# A nanobody against Bifidobacterium CTP synthase

Our target is CTP synthase from Bifidobacterium, the enzyme that converts UTP to CTP; the chain shown may be just one domain of it. The site is a patch of strands and loops, with a helix contributing at one side.

Target sequence: MSENGGESLARAVMIEAGFEVPQLQRVFVDPRNPREWYRVDFVWAFPGGYTVVAEYDGMAKYVNPTMTGRRTIQAVVNQQSERERKLYAWGVSKIVRIGYDDVVRRQPLIDKLDDAGIPRGV

Starting nanobody: QVQLQESGGGLVQAGGSLRLSCAASGITISISLMAWYRQTPGKQRERIAIIDTIGRISYVDSVKGRFTISRDDAKNTMYLQMNSLIPEDTAVYYCNLGDYSGSSADEFWGRGTQVTVSS

Predicted structure:
């Protein structure tokens, strides 16, 4: 399943399960350095500052072109860890990682969003 | 084609209020990073208030509680309400927009508006 297909199916599960509609494809920017930023798939920003990010296969979400070219597997893993550390530092409260099985099986994704505190209607 | 136009600056006595406006054209501000900067002669430009791309607001300590940033999506205009002004607020105020809709970040600046606070 492609990244775009996985994102679309994840969104469909969220809608069908009645979760609050996220903001899509929004960016978080380093407040001290606006040249550092990451685009994320889904964002819920709640009153009081609680902010949840969800990403389908987060290893593909680099939007800073200075990190292009050939890389080792360890370098890709280190970049994901740094990405998440920065997102937390930039005011994200919780990061939900959405995998292929979460989307195909549906209930694991629902459970993850429930655990993150995303409201559902009815 | 993106243009930012500040207005609302001027001379005001200490303790007074001003509201700055930044009208944007050629870009949608509701999904952009919008900020106010100010600069006094001989100093570096300082970012004092931000609305980020998801709508979160932050201020530097020196203006927190006195200044309020807001935006009107229907008018595509950002505002800075400045209350309890002090002479140290005297500066040129700049509107700044960060556009992150593409694969790279683009930055735009207004020409600035002078705010002068007399004691």
């Amino acid at each position: 399943m492609s990244e775009n297909g996985g994102e679309s199916l994840a969104r469909a599960v969220m809608i069908e399960a009645g979760f609050e509609v996220p903001q899509l494809q929004r960016v978080f920017v380093d407040p001290r350095n606006p040249r550092e930023w990451y685009r994320v798939d889904f964002v819920w920003a709640f009153p009081g500052g609680y902010t949840v990010v969800a990403e389908y296969d987060g290893m593909a979400k680099y939007v800073n072109p200075t990190m292009t070219g050939r890389r080792t597997i360890q370098a890709v893993v280190n970049q994901q860890s740094e990405r998440e550390r920065k997102l937390y530092a930039w005011g994200v409260s919780k990061i939900v990682r959405i995998g292929y099985d979460d989307v195909v099986r549906r209930q694991p994704l629902i459970d993850k969003l429930d655990d993150a505190g995303i409201p559902r209607g009815v | 084609q993106v243009q930012l136009q500040e207005s609302g600056g001027g001379l005001v006595q200490a303790g007074g209020s001003l509201r700055l406006s930044c009208a944007a054209s050629g870009i949608t501000i509701s999904i952009s990073l919008m900020a106010w900067y100010r600069q006094t002669p001989g100093k570096q430009r300082e970012r004092i208030a931000i609305i980020d791309t998801i709508g979160r607001i932050s201020y530097v300590d020196s203006v927190k509680g006195r200044f309020t940033i807001s935006r009107d999506d229907a008018k595509n205009t950002m505002y800075l309400q400045m209350n309890s002004l002090i002479p140290e607020d005297t500066a040129v105020y700049y509107c700044n927009l960060g556009d992150y809709s593409g694969s790279s970040a683009d930055e735009f600046w207004g020409r600035g508006t002078q705010v002068t606070v007399s004691s």

Residues are numbered sequentially along each chain, with no antibody scheme. Every structure and binding outcome here is computed, not measured.

At the start, the binder's Leu33, in CDR1, rests on the target's Val29, while framework Arg47 meets the target's Pro31. CDR2 covers the target's Val27 and Phe28 and reaches its Trp90, and CDR3 lies over its Trp37 and Arg39. Each round makes replacements in the best design so far, which we call the baseline.

## The loops over Val27, Val29 and Trp37

Do Thr53→Phe in CDR2 and Ser101→Trp in CDR3 together help or harm binding? They harm it badly, by prediction. Thr53 lies against the target's Val27 and hydrogen-bonds to its backbone, while Ser101 only grazes the target's Arg39. The variant has no reliable docked position. Two large rings may be too much for these spots, but we cannot divide the blame.

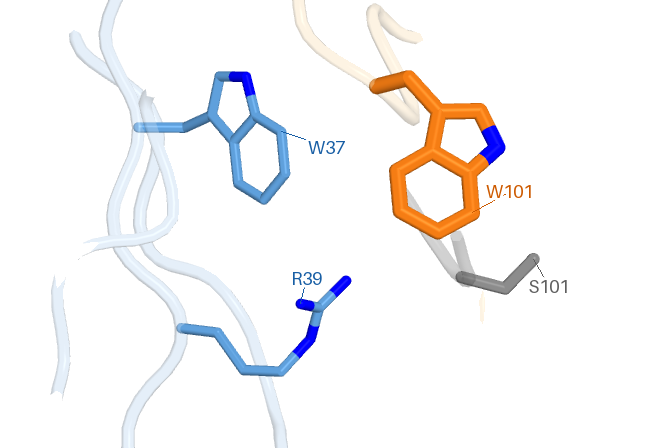
Ser101→Trp near the target's Trp37 and Arg39, overlaid on the baseline pose, with the old side chain gray, the new one orange and target residues blue. These views use one predicted model apiece and draw its polar contacts as dashes; some don't hold up in repeat predictions, and the text doesn't count them.

Does pairing Leu33→Tyr with Ser101→Asp weaken binding? Yes, the predicted loss is large. Leu33 offers a hydrophobic contact to the target's Val29, and you might expect an aspartate at 101 to welcome the target's nearby Arg39. Yet the model cannot place this binder with confidence, and either replacement could be responsible.

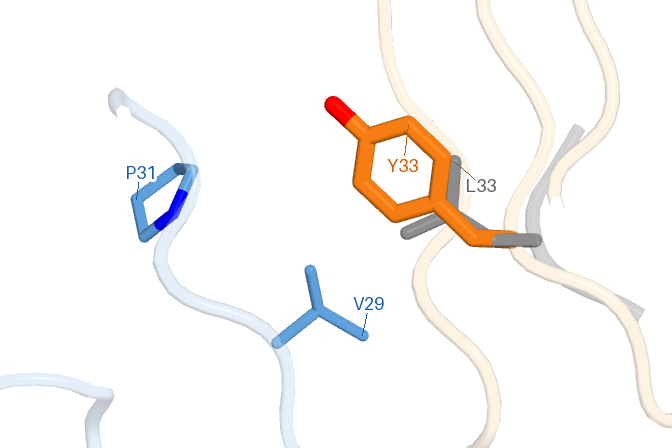
Leu33→Tyr beside the target's Val29 and Pro31.

Is the CDR3 variant with Tyr100→Asn and Ser103→Thr an upgrade or a downgrade? A steep downgrade, as modelled. Tyr100 nestles among the target's Val27, Val29 and Trp37, hydrogen-bonds to the backbone of Pro34, and uses its own backbone to bond with Arg39. Ser103 merely brushes the target's Trp37. No dependable pose remains; the lost ring is the likelier cause, though two things have changed.

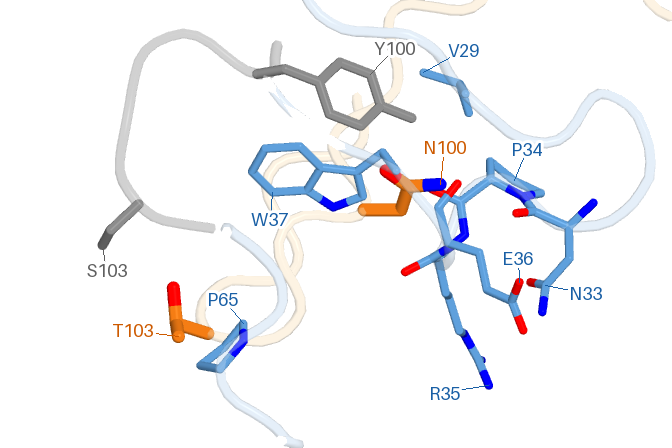
Tyr100→Asn and Ser103→Thr, overlaid on the baseline pose near the target's Val29, Pro34 and Trp37.

Would you call Ser101→Phe, on its own, a favourable change? No, it is predicted to be strongly unfavourable. The serine hardly reaches the target's Arg39, yet exchanging it leaves no convincing complex. So slight a contact cannot explain that. Since tryptophan and aspartate here also appear in poor variants, serine may be supporting the shape of CDR3.

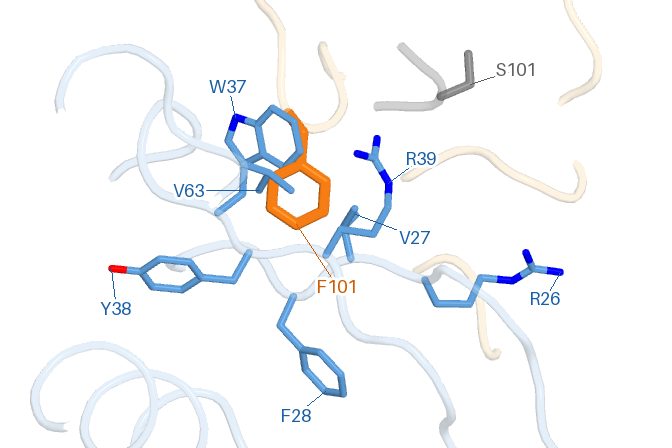
Ser101→Phe, overlaid on the baseline pose near the target's Trp37, Tyr38 and Arg39.

Tell me plainly: does Tyr100→Ala help or harm? It does severe harm in the prediction. This round isolates the tyrosine, and without it the binder finds no credible position. Alanine keeps the backbone but cannot span the target's Val27, Val29 and Trp37 or reach the backbone of Pro34. We can infer that the side chain is an anchor.

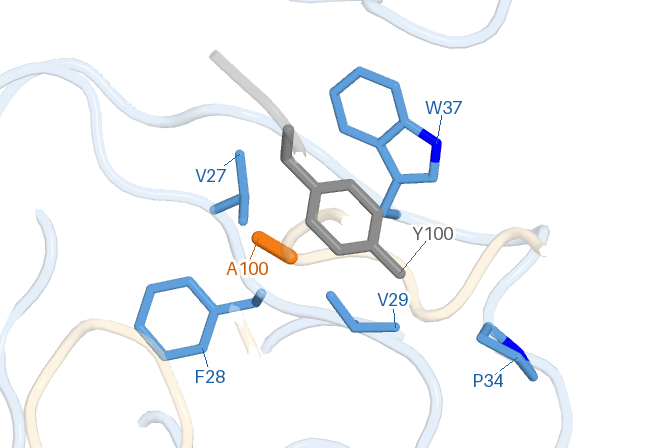
Tyr100→Ala, overlaid on the baseline pose among the target's Val27, Val29, Pro34 and Trp37.

Does Gly102→Ala, in the same loop, weaken binding? Yes, the computed binding is weaker. The glycine's backbone hydrogen-bonds to the target's Arg39; alanine loses that bond and only skims Trp37 and Arg39. Glycine can adopt backbone angles that other residues resist, so even a methyl group may disturb the loop.

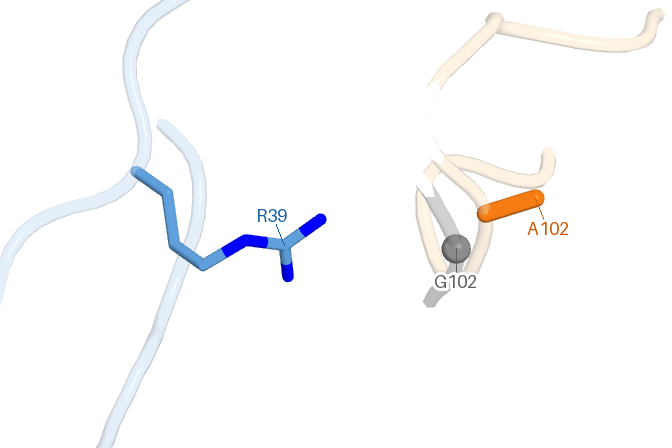
Gly102→Ala next to the target's Arg39.

Do Tyr100→Lys and Ser104→Pro make an upgrade or a downgrade? The model calls them a major downgrade. Lysine is long, but it brings a charge and no flat ring to the hydrophobic patch Tyr100 covers. Proline stiffens the loop where Ser104 lightly touches the target's Trp37. No trustworthy pose emerges, which losing the tyrosine could explain by itself.

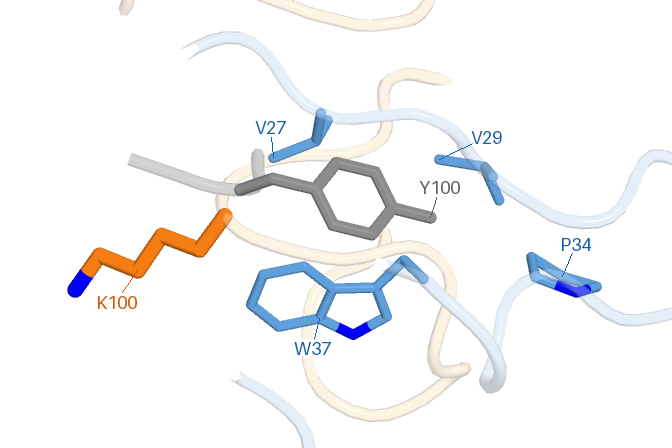
Tyr100→Lys, overlaid on the baseline pose by the target's Val27, Val29, Pro34 and Trp37.

Is Ala105→Met, further along CDR3, favourable? Yes, it is predicted to improve binding. Alanine sits against the target's Trp37, whereas methionine settles on the loop residues Pro34 and Arg35. Its long, flexible, nonpolar chain plausibly suits the proline ring and the hydrocarbon stem of the arginine. Met105 joins the baseline.

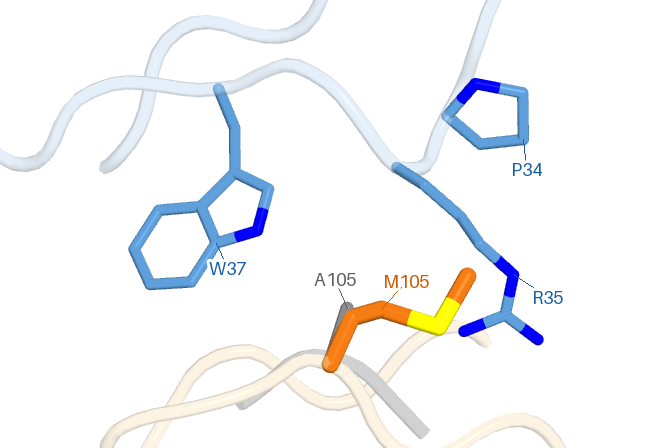
Ala105→Met with the target's Pro34, Arg35 and Trp37.

Do Tyr100→Lys and Ser103→Asp help or harm this new baseline? They are expected to harm it greatly. Two charges replace the ring on the target's hydrophobic patch and a serine at the fringe of its Trp37, and the docking becomes uncertain. Even with Met105 present, the tyrosine seems needed; we learn little about the aspartate.

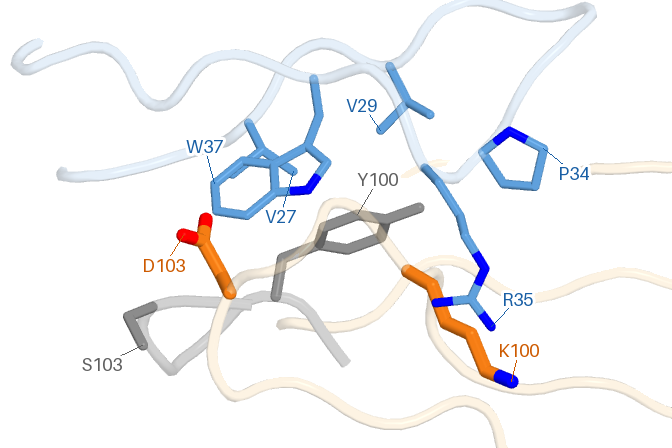
Tyr100→Lys and Ser103→Asp, overlaid on the baseline pose near the target's Val29, Arg35 and Trp37.

## CDR2 and the strands beneath it

Does combining Thr53→Ser with Tyr100→Ser weaken binding? Yes, drastically, according to the prediction. Serine retains a hydroxyl at both positions, but it lacks the threonine's methyl group and the tyrosine's ring, and both original residues lean on the target's Val27. The model settles on no firm arrangement. With Tyr100 gone, we cannot judge Ser53 separately.

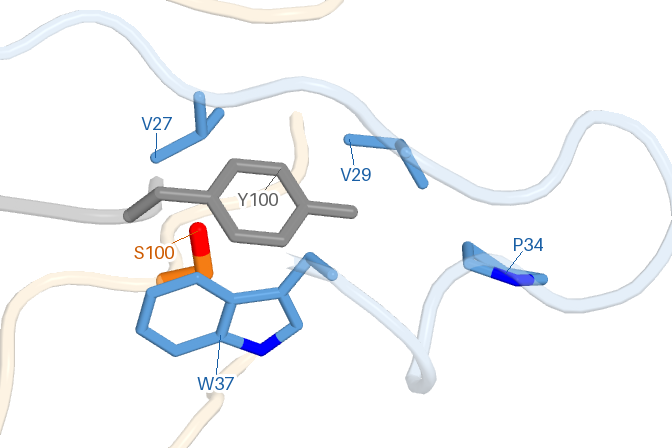
Tyr100→Ser, overlaid on the baseline pose near the target's Val27, Val29, Pro34 and Trp37.

Is the variant with Ile54→Arg and Ser104→Glu an upgrade or a downgrade? A predicted downgrade. Ile54 fits among the target's Gln23, Arg26, Phe28 and Val43, while Ser104 just brushes its Trp37. The binder now docks differently, and neither new residue keeps a stable contact. A positive charge probably sits poorly beside the target's Arg26, although the glutamate may contribute too.

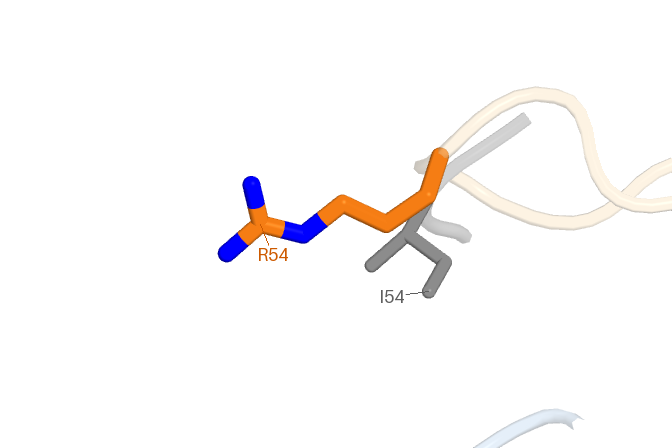
Ile54→Arg, with the old binder laid onto the new pose and no target residue close enough to draw.

Would Arg56→Tyr together with Met105→Tyr be favourable? No, the pair is modelled as unfavourable. Arg56 lies on the target's Phe28 and hydrogen-bonds to the backbone of Trp90 and Gly91. Tyr56 instead rests on the target's Ala45 and Gly49, bonding to Thr51 and the backbone of Phe46. The binder's Ile54 also loses touch with the target's Gln23. Because Tyr105 keeps methionine's partners, Pro34 and Arg35, suspicion falls on position 56, without proof: new contacts need not repay lost ones.

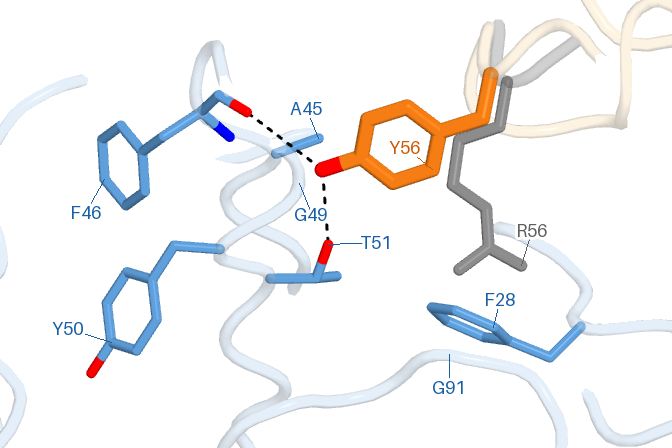
Arg56→Tyr among the target's Phe28, Ala45, Phe46, Thr51 and Gly91.

## Around the target's Pro34 and Arg35

Does Glu107→Tyr, near the end of CDR3, help or harm? The prediction is that it harms binding heavily. In the baseline, Glu107 forms a salt bridge with the target's Arg35. A neutral tyrosine cannot supply that charge pairing, and the variant has no well-defined pose. The acid probably helps hold the loop against the target.

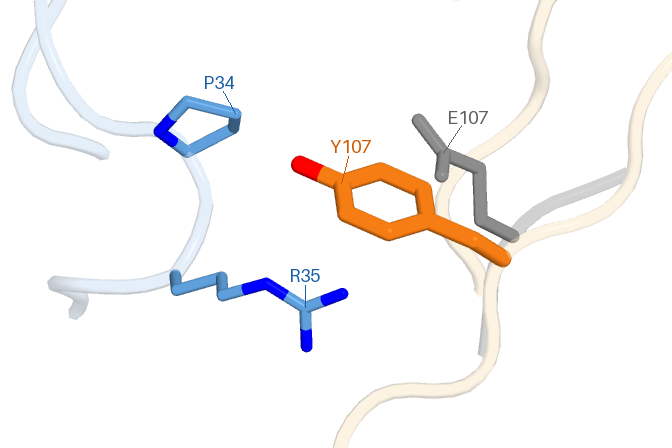
Glu107→Tyr near the target's Pro34 and Arg35.

Do Gly98→Trp and Met105→Pro, both in CDR3, weaken binding? No, they are predicted to strengthen it. Gly98 makes no lasting contact, but tryptophan covers the target's Pro34 and Arg35, both good partners for an aromatic face. Pro105 touches Arg35 and Trp37 where methionine touches Pro34 and Arg35, and the binder's Leu33 now reaches Pro34 too.

There are costs: Ile54 slips off the target's Gln23, and Gly102 loses its backbone bond to the target's Arg39. Fuller coverage of the loop seems to outweigh them. We carry both replacements into the baseline without knowing their separate shares.

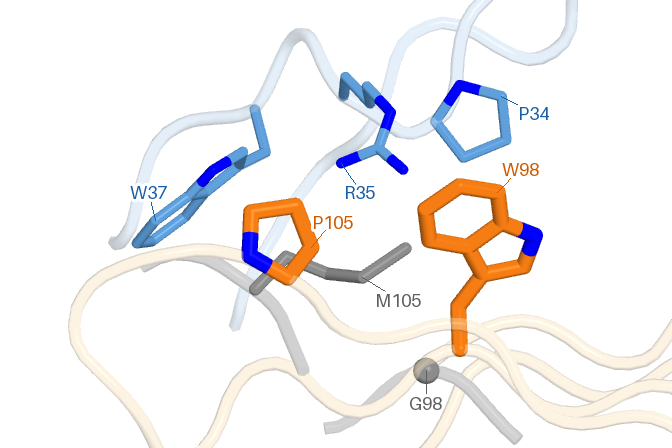
Gly98→Trp and Met105→Pro with the target's Pro34, Arg35 and Trp37.

Are Leu33→Trp and Asp52→Glu an upgrade or a downgrade? An upgrade, as computed. Trp33 meets the same target residues as leucine, Val29 and Pro34, perhaps covering them more fully. Position 52, in CDR2, has no persistent contact before or after. Elsewhere, Ile54 gains a bond from its backbone to the target's Gln23, while Arg56 leaves the target's Phe28.

The contacts do not settle which replacement matters, and both enter the baseline. Notice that an aromatic can fit at 33, so the earlier Tyr33 result may owe more to Asp101 or to its different surroundings.

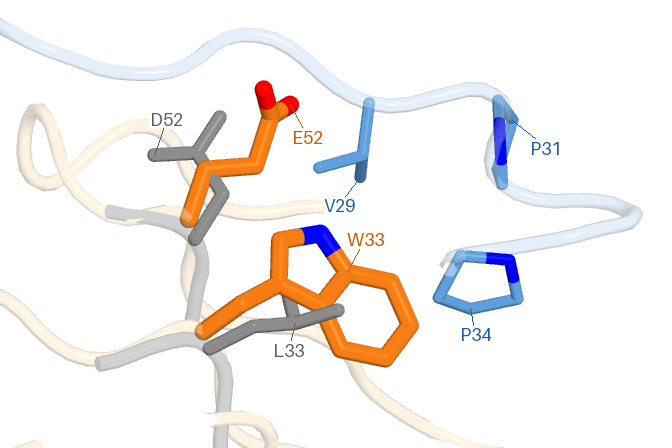
Leu33→Trp and Asp52→Glu, shown with the target's Val29, Pro31 and Pro34.

## Facing the target's Arg26 and Arg39

Is Ile54→Lys favourable? No, the model rates it far worse. Of the isoleucine's partners on the target, Gln23, Arg26, Phe28 and Val43, lysine keeps only Arg26, bringing like charges together. The binder shifts, and Thr53 and Arg56 lose their bonds to the target's backbone. Arg47 picks up the target's Arg32 and Gly102 regains its bond to Arg39, but these do not compensate. Repulsion and lost hydrophobic packing would fit both this result and the earlier one with arginine.

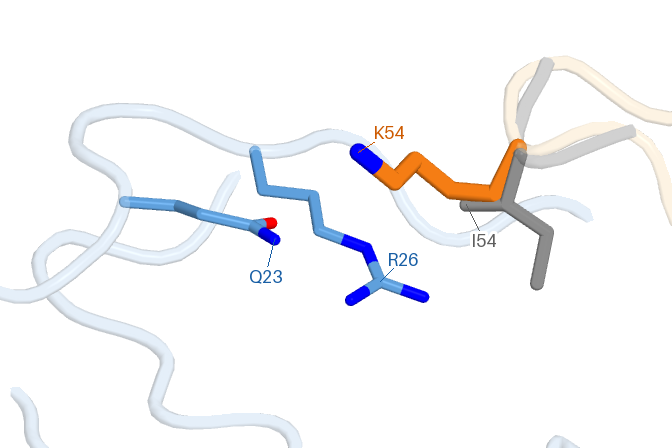
Ile54→Lys with the target's Gln23 and Arg26, the old binder laid onto the new pose.

Does Gly102→Phe help or harm? It is predicted to do great harm. In this baseline the glycine only grazes the target's Arg39, and phenylalanine does little more, brushing Trp37 and Arg39. With no hydrogen bond to lose, the contacts do not explain the drop. Taken with the alanine result, it suggests that the loop needs glycine's small size or flexibility.

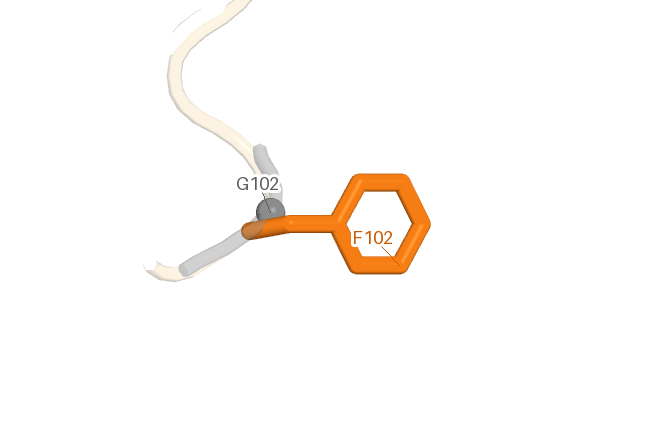
Gly102→Phe, with no target residue close enough to draw.

## What the target wants

The best design overall carries Leu33→Trp, Asp52→Glu, Gly98→Trp and Ala105→Pro, the last reached by way of methionine. It is predicted to bind far better than the starting nanobody, although confidence in the modelled interface is only moderate.

Final nanobody: QVQLQESGGGLVQAGGSLRLSCAASGITISISWMAWYRQTPGKQRERIAIIETIGRISYVDSVKGRFTISRDDAKNTMYLQMNSLIPEDTAVYYCNLWDYSGSSPDEFWGRGTQVTVSS

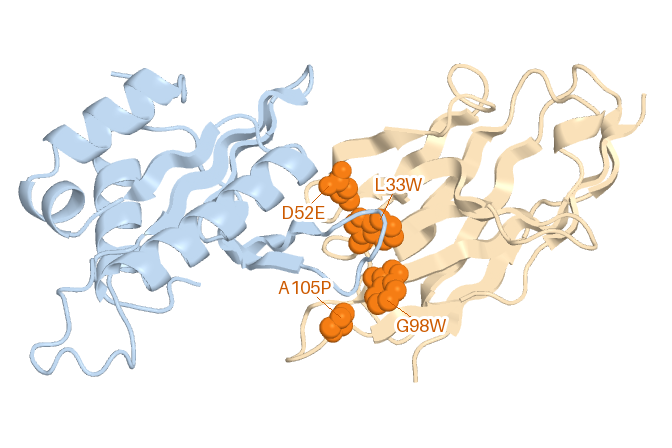
The final complex, with the target pale blue, the binder pale orange and side chains that differ from the start as orange spheres.

The predictions favour two hydrophobic anchors on the binder: Tyr100 across the target's Val27, Val29 and Trp37, and Ile54 among its Gln23, Arg26, Phe28 and Val43. They also favour rings around the target's Pro34 and Arg35, supplied by Trp33, Trp98 and Pro105, though each arrived with a second replacement. The binder's Arg47, Thr53 and Arg56 add hydrogen bonds to the target's backbone, at Pro31, Val27, and Trp90 and Gly91 respectively.

The same predictions argue against small or charged residues at binder position 100, and against a positive charge at 54. They support keeping Glu107, which can pair with the target's Arg35, even though that bridge is not among the final model's main contacts. And they favour leaving Ser101 and Gly102 small: a residue that scarcely touches the target is not necessarily free to change.